# Substitutions in a minibinder against TusB

The target was the sulfurtransferase complex subunit TusB from Gammaproteobacteria.

Target sequence: MSSFDTLHILNKSPEHPRAAQCLDLLSEGDALLLTENGVLLLSAGSLPAIGKVFALSPDVSARGVGNMVGNATLVGFGDMVSLSLQARRVISW

Starting binder: HETVKLKKETRLSVEVDGETYFFNAYLTEEGDVVAFATGDEYEFGVTLWLVKGEPDPFSFPIPDDEDYEKWEKVMKKIEKKARKFLKENQ

All structures and changes in binding were computed, not measured.

## p.Asp32Ala, p.Val34Phe and p.Thr38Asn

The binder bearing p.Asp32Ala, p.Val34Phe and p.Thr38Asn was predicted to stick less well than the start, which remained the current lead. Val34 had rested against TusB Val81, while Asp32 and Thr38 only grazed the target. Phenylalanine may have crowded that contact, but the mutant could not be placed reliably.

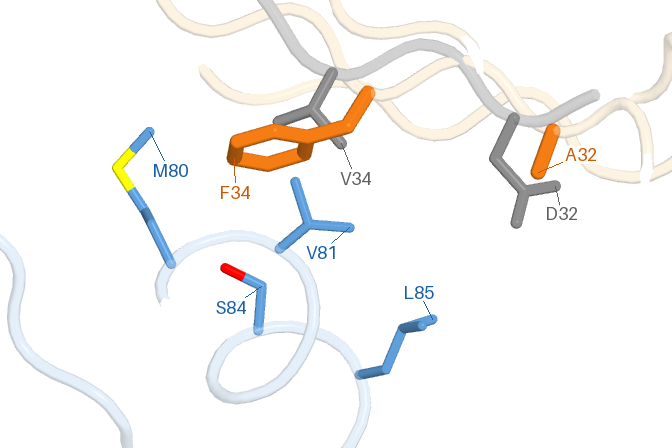
The p.Val34Phe and p.Asp32Ala sites near TusB Val81 and Leu85, with old side chains gray, new ones orange and target residues blue. Each close-up shows one of several predicted models, with close polar atoms joined by dashes; the discussion ignores those that don't recur across predictions.

## p.Val4Asn, p.Phe36Arg and p.Tyr42Ala

The p.Val4Asn, p.Phe36Arg, p.Tyr42Ala mutant was expected to bind far less avidly than the current lead. Phe36 had reached from a strand onto TusB Ile9, Met80 and Val81. No trustworthy complex emerged, but burying a charge in that hydrophobic patch would probably be costly.

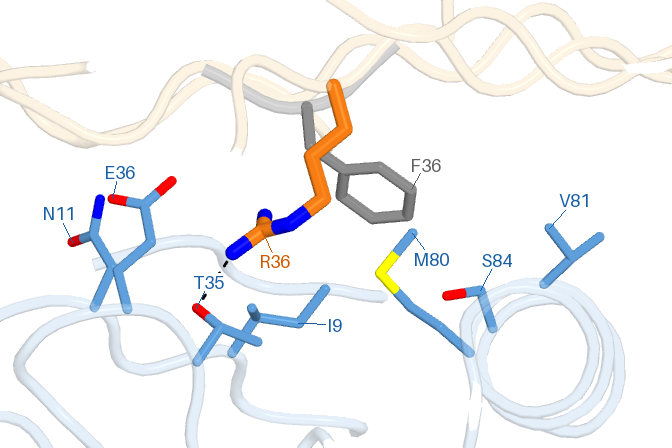
The p.Phe36Arg site beside TusB Ile9, Met80 and Val81.

## p.Val4Thr and p.Leu6Val

Our model suggested that p.Val4Thr with p.Leu6Val hindered recognition. Val4 had touched TusB Ser82, and Leu6 had covered the target's helical Phe77, Gly78 and Val81. The new geometry was uncertain, though the shorter valine may have covered less of the helix.

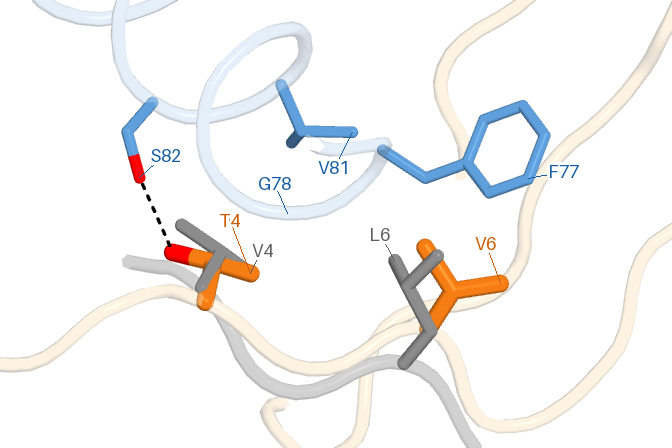
The p.Val4Thr and p.Leu6Val sites along TusB Phe77, Gly78, Val81 and Ser82.

## p.Gly39Arg and p.Asp64Pro

With p.Gly39Arg and p.Asp64Pro, predicted binding fell below the current lead's. The Gly39 backbone had hydrogen-bonded to TusB Asn11 and Glu36, whereas Asp64 had no lasting partner. Either losing glycine's flexibility or adding proline's rigidity could have distorted a loop; without a dependable structure, the two were inseparable.

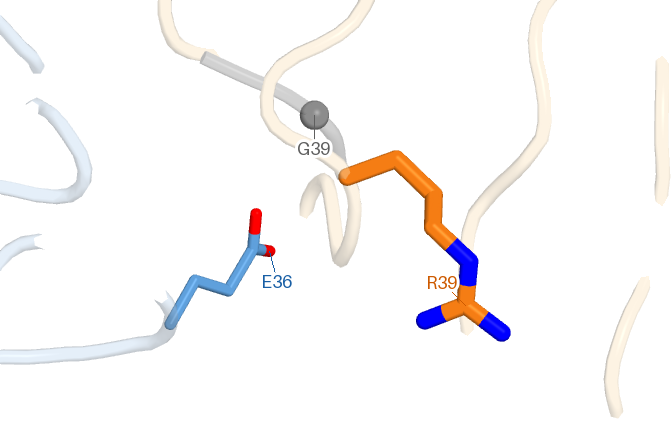
The p.Gly39Arg site next to TusB Glu36.

## p.Glu2Thr, p.Val4Ser and p.Thr47Asn

The p.Glu2Thr, p.Val4Ser, p.Thr47Asn mutant was expected to bind less avidly. Glu2 had met TusB Ser82 through a backbone hydrogen bond and Val4 through packing, while Thr47 had hydrogen-bonded to TusB Ser92. Both spots may have suffered, although the new contacts were unresolved.

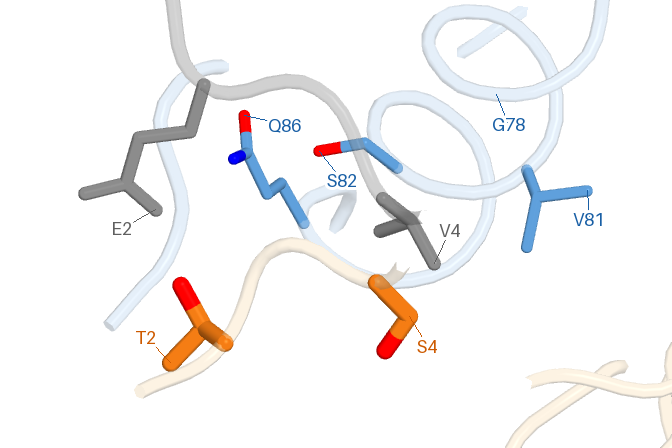
The p.Val4Ser and p.Glu2Thr sites near TusB Ser82 and Gln86, superimposed on the earlier pose.

## p.Asp32Glu, p.Gly39Ser and p.Met75Ile

Modelling suggested that p.Asp32Glu, p.Gly39Ser and p.Met75Ile severely hindered recognition. No convincing arrangement was found. Asp32 had only brushed TusB Leu85 and Met75 had made no consistent contact, so suspicion fell on position 39, where even a small side chain might upset the backbone hydrogen bonds.

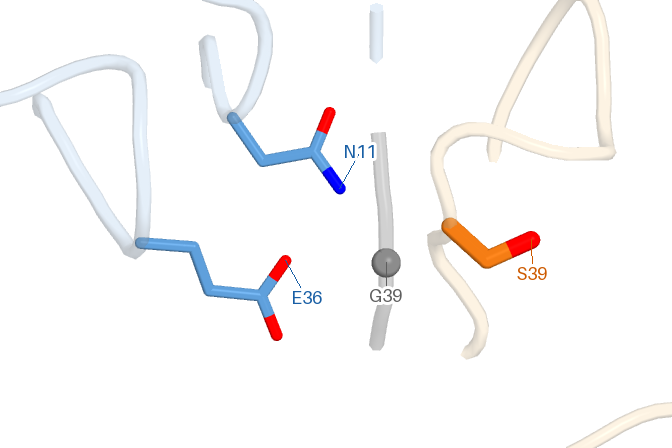
The p.Gly39Ser site beside TusB Asn11 and Glu36.

## p.Leu6Phe, p.Val34Ile and p.Thr47Ser

The binder bearing p.Leu6Phe, p.Val34Ile and p.Thr47Ser was predicted to stick far worse than the current lead. Leu6 and Val34 had converged on TusB Val81, so enlarging both perhaps overfilled that space. Serine kept threonine's hydroxyl, but the placement was too doubtful to say whether it reached TusB Ser92.

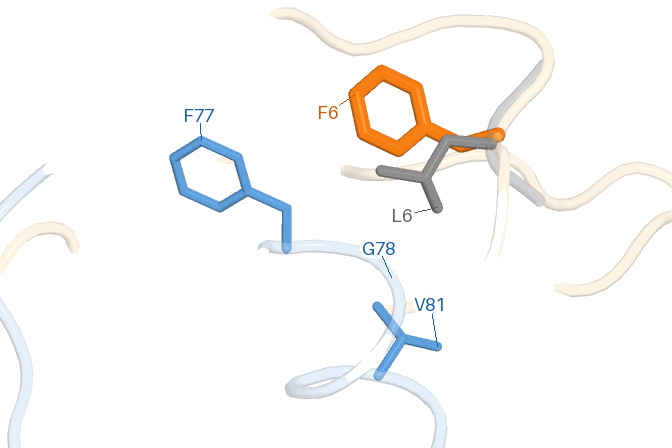
The p.Leu6Phe site by TusB Phe77, Gly78 and Val81, overlaid on the earlier pose.

## p.Leu6Arg, p.Phe60Asp and p.Ile62Gln

The p.Leu6Arg, p.Phe60Asp, p.Ile62Gln mutant was expected to bind much less avidly. Phe60 and Ile62 had merely skimmed TusB Val90 and Arg89, respectively. Charging the hydrophobic Leu6 contact therefore seemed the likelier cause, with no reliable complex to check against.

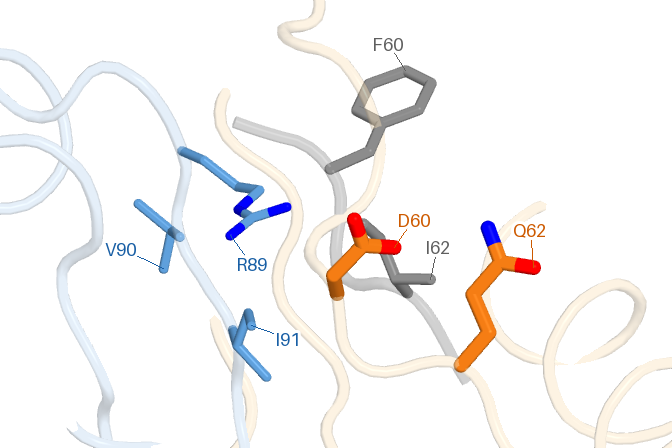
The p.Phe60Asp and p.Ile62Gln sites near TusB Arg89, Val90 and Ile91, mapped onto the earlier pose.

## p.His1Met, p.Gly45Ser and p.Phe58Lys

Our model suggested that p.His1Met, p.Gly45Ser and p.Phe58Lys enhanced recognition, and this mutant became the current lead. Phe58 had hardly engaged the target. Lys58 hydrogen-bonded to the backbone of TusB Leu85 and Ala87, at a helix end where exposed carbonyls generally welcome a positive charge. The main chains of binder residues 58 and 60 also paired with Val90 in a TusB strand.

Met1 gained packing against TusB Asp79 and Leu83, Ser45 against TusB Ser92, and Ile62 against TusB Trp93, so no single substitution could be credited.

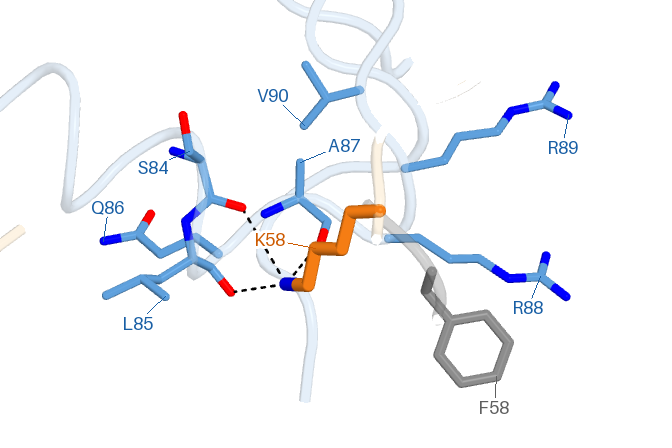
The p.Phe58Lys site by TusB Leu85, Ala87 and Val90.

## p.Glu2Arg, p.Glu43Val and p.Lys58Trp

With p.Glu2Arg, p.Glu43Val and p.Lys58Trp, the binder was predicted to stick far worse than the current lead. Glu2 and Glu43 had bonded through their backbones to TusB Ser82 and Arg18, respectively. The binding mode became unclear, but bulky tryptophan probably could not replace lysine's amine at the helix end.

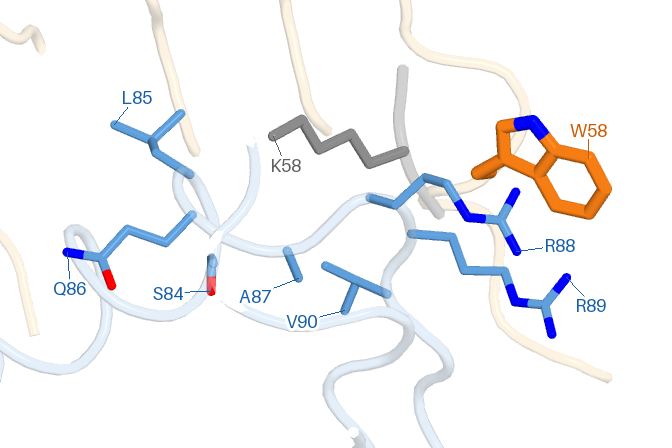
The p.Lys58Trp site near TusB Leu85, Ala87 and Val90.

## p.Leu6Arg, p.Tyr26Thr and p.Asp40Arg

The p.Leu6Arg, p.Tyr26Thr, p.Asp40Arg mutant was expected to bind far less avidly. Leu6 and Tyr26 had shared TusB Phe77 and Val81, and Asp40 had hydrogen-bonded to TusB Asn37. Though no credible structure resulted, this second setback involving Arg6 fitted a need for nonpolar cover there.

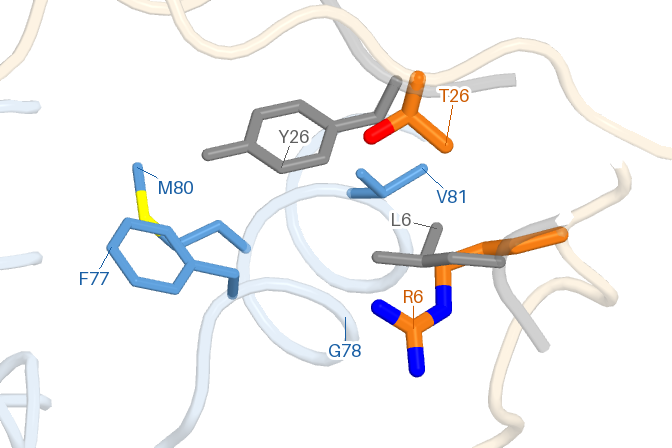
The p.Leu6Arg and p.Tyr26Thr sites around TusB Phe77 and Val81.

## p.Trp49Ile and p.Phe60Glu

Modelling suggested that p.Trp49Ile with p.Phe60Glu greatly enhanced recognition, and both entered the current lead. Trp49 had leaned on TusB Leu85; the smaller, strand-favoring isoleucine sat against TusB Ser84. Glu60 kept the packing against TusB Arg89 and the backbone bond to TusB Val90, and added a salt bridge to that arginine.

Thr47 also reached TusB Val90, while Val4 and Leu6 lost some contact with the target helix. Better fit, charge pairing or both could explain the gain.

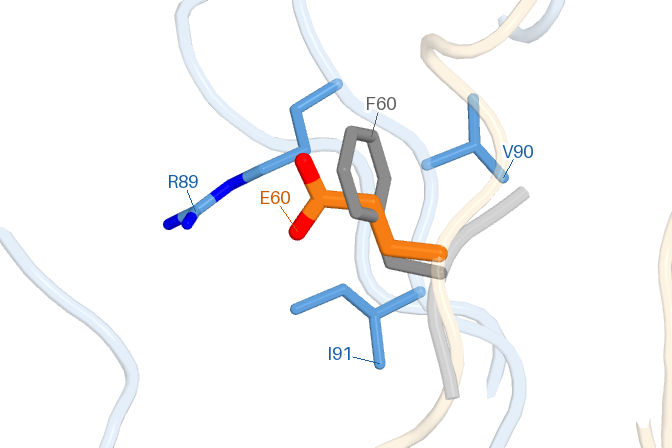
The p.Phe60Glu site alongside TusB Arg89, Val90 and Ile91.

## p.Met1His, p.Glu2Ser and p.Ser45Gly

The binder bearing p.Met1His, p.Glu2Ser and p.Ser45Gly was predicted to stick better and became the current lead. Its first two residues gave up packing with TusB Leu83 and a hydrogen bond to TusB Ser82. However, where Ser45 had simply touched TusB Ser92, Gly45 made main-chain hydrogen bonds with TusB Ser92 and Trp93, and Gly39 regained its bonds.

Glycine plausibly allowed a closer approach. It had made little contact in the starting binder, so any advantage apparently depended on the surrounding interface.

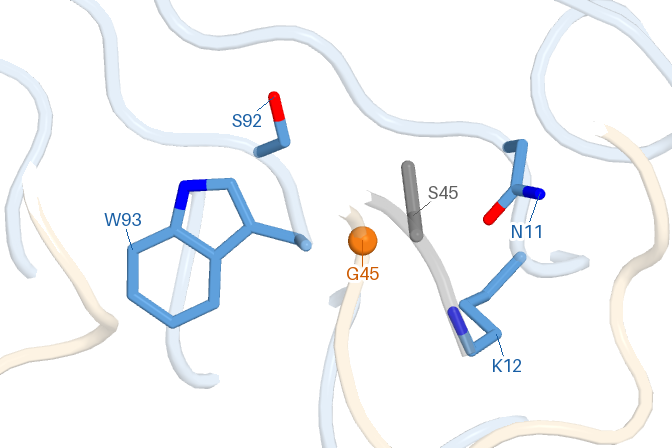
The p.Ser45Gly site beside TusB Ser92 and Trp93.

## p.Glu60Ile, p.Ile62Ser and p.Asp65Glu

The p.Glu60Ile, p.Ile62Ser, p.Asp65Glu mutant was expected to bind about as well as the current lead and was not retained. Ile60 lost the salt bridge but lay against TusB Arg89 and Ile91, keeping its backbone pairing. At TusB Arg18, Ser62 replaced packing with a hydrogen bond, and Glu65 preserved aspartate's salt bridge. The charge at binder position 60 thus appeared replaceable.

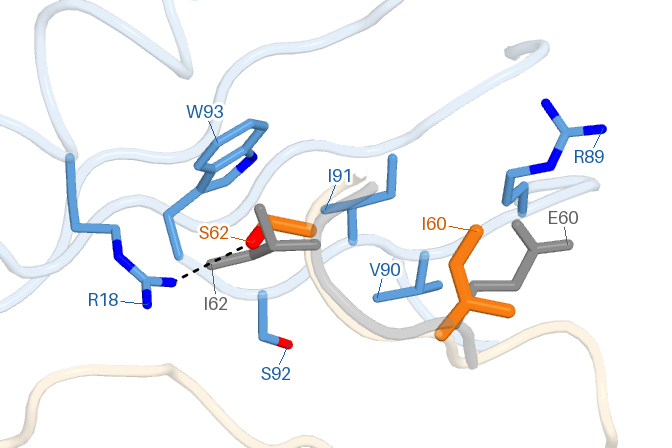
The p.Glu60Ile and p.Ile62Ser sites with TusB Arg18, Arg89, Ile91 and Trp93.

## p.Ile49Val, p.Lys58Glu and p.Asp65Arg

Our model suggested that p.Ile49Val, p.Lys58Glu and p.Asp65Arg strongly hindered recognition. Val49 scarcely reached TusB Ser84. Glu58 lay against TusB Arg88 and Arg89 without lysine's hydrogen bonds, and Arg65 put a positive charge beside TusB Arg18, formerly a salt-bridge partner. Each could have contributed.

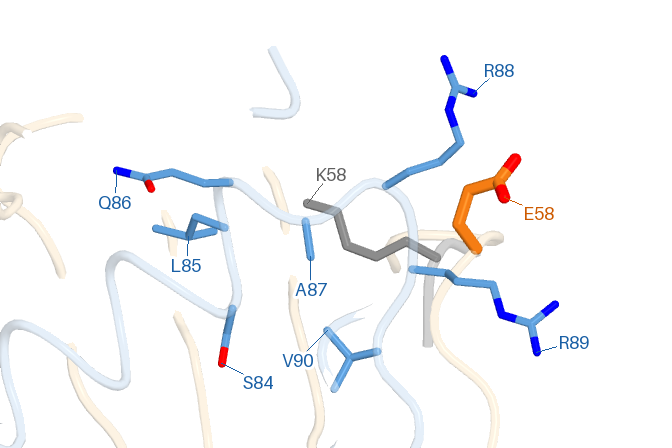
The p.Lys58Glu site near TusB Leu85, Arg88 and Arg89.

## p.Gly39Tyr, p.Lys58Val and p.Ile62Phe

With p.Gly39Tyr, p.Lys58Val and p.Ile62Phe, the binder was predicted to stick far worse than the current lead. Neither Tyr39 nor Val58 held a persistent contact, and Phe62 kept TusB Trp93 but lost TusB Arg18. Losing the hydrogen bonds of both Gly39 and Lys58 probably loosened two separate loops.

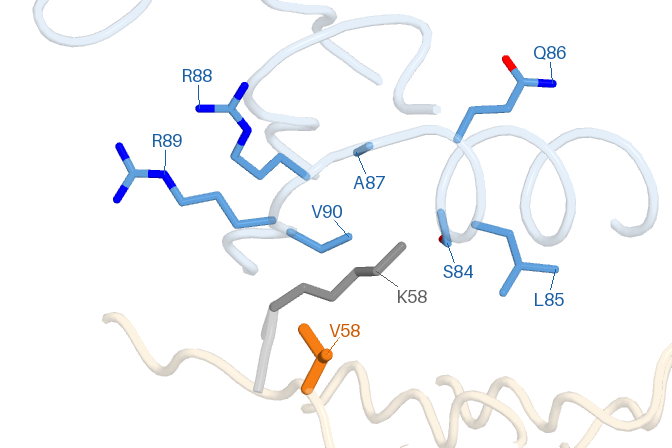
The p.Lys58Val site with TusB Leu85, Ala87 and Val90.

## What TusB wants from a binder

The best design carried p.Glu2Ser, p.Trp49Ile, p.Phe58Lys and p.Phe60Glu, and was predicted to bind far better than the start, with a confidently modelled interface.

Final binder: HSTVKLKKETRLSVEVDGETYFFNAYLTEEGDVVAFATGDEYEFGVTLILVKGEPDPKSEPIPDDEDYEKWEKVMKKIEKKARKFLKENQ

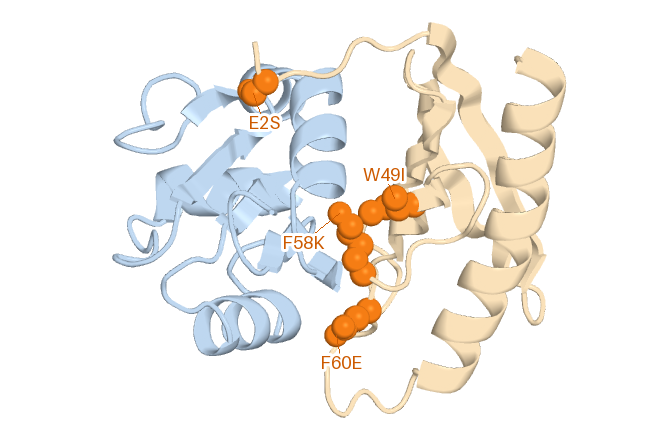
The final complex, with TusB pale blue, the binder pale orange and side chains differing from the start as orange spheres.

Because substitutions came in groups, individual preferences remained inferences. The predictions favored nonpolar cover over the TusB helix around Val81, from binder Val4, Leu6, Tyr26, Val34, Phe36 and Ile49. They also favored lysine at binder position 58 for the helix end, glutamate or isoleucine at 60 with its backbone paired to TusB Val90, and an acid at 65 facing TusB Arg18. Binder Gly39 and, in this setting, Gly45 supplied backbone hydrogen bonds, with Thr47 bonding to TusB Ser92.

The predictions argued against charging or crowding the hydrophobic patch, adding a side chain at binder position 39, replacing Lys58, or placing a positive charge opposite TusB Arg18.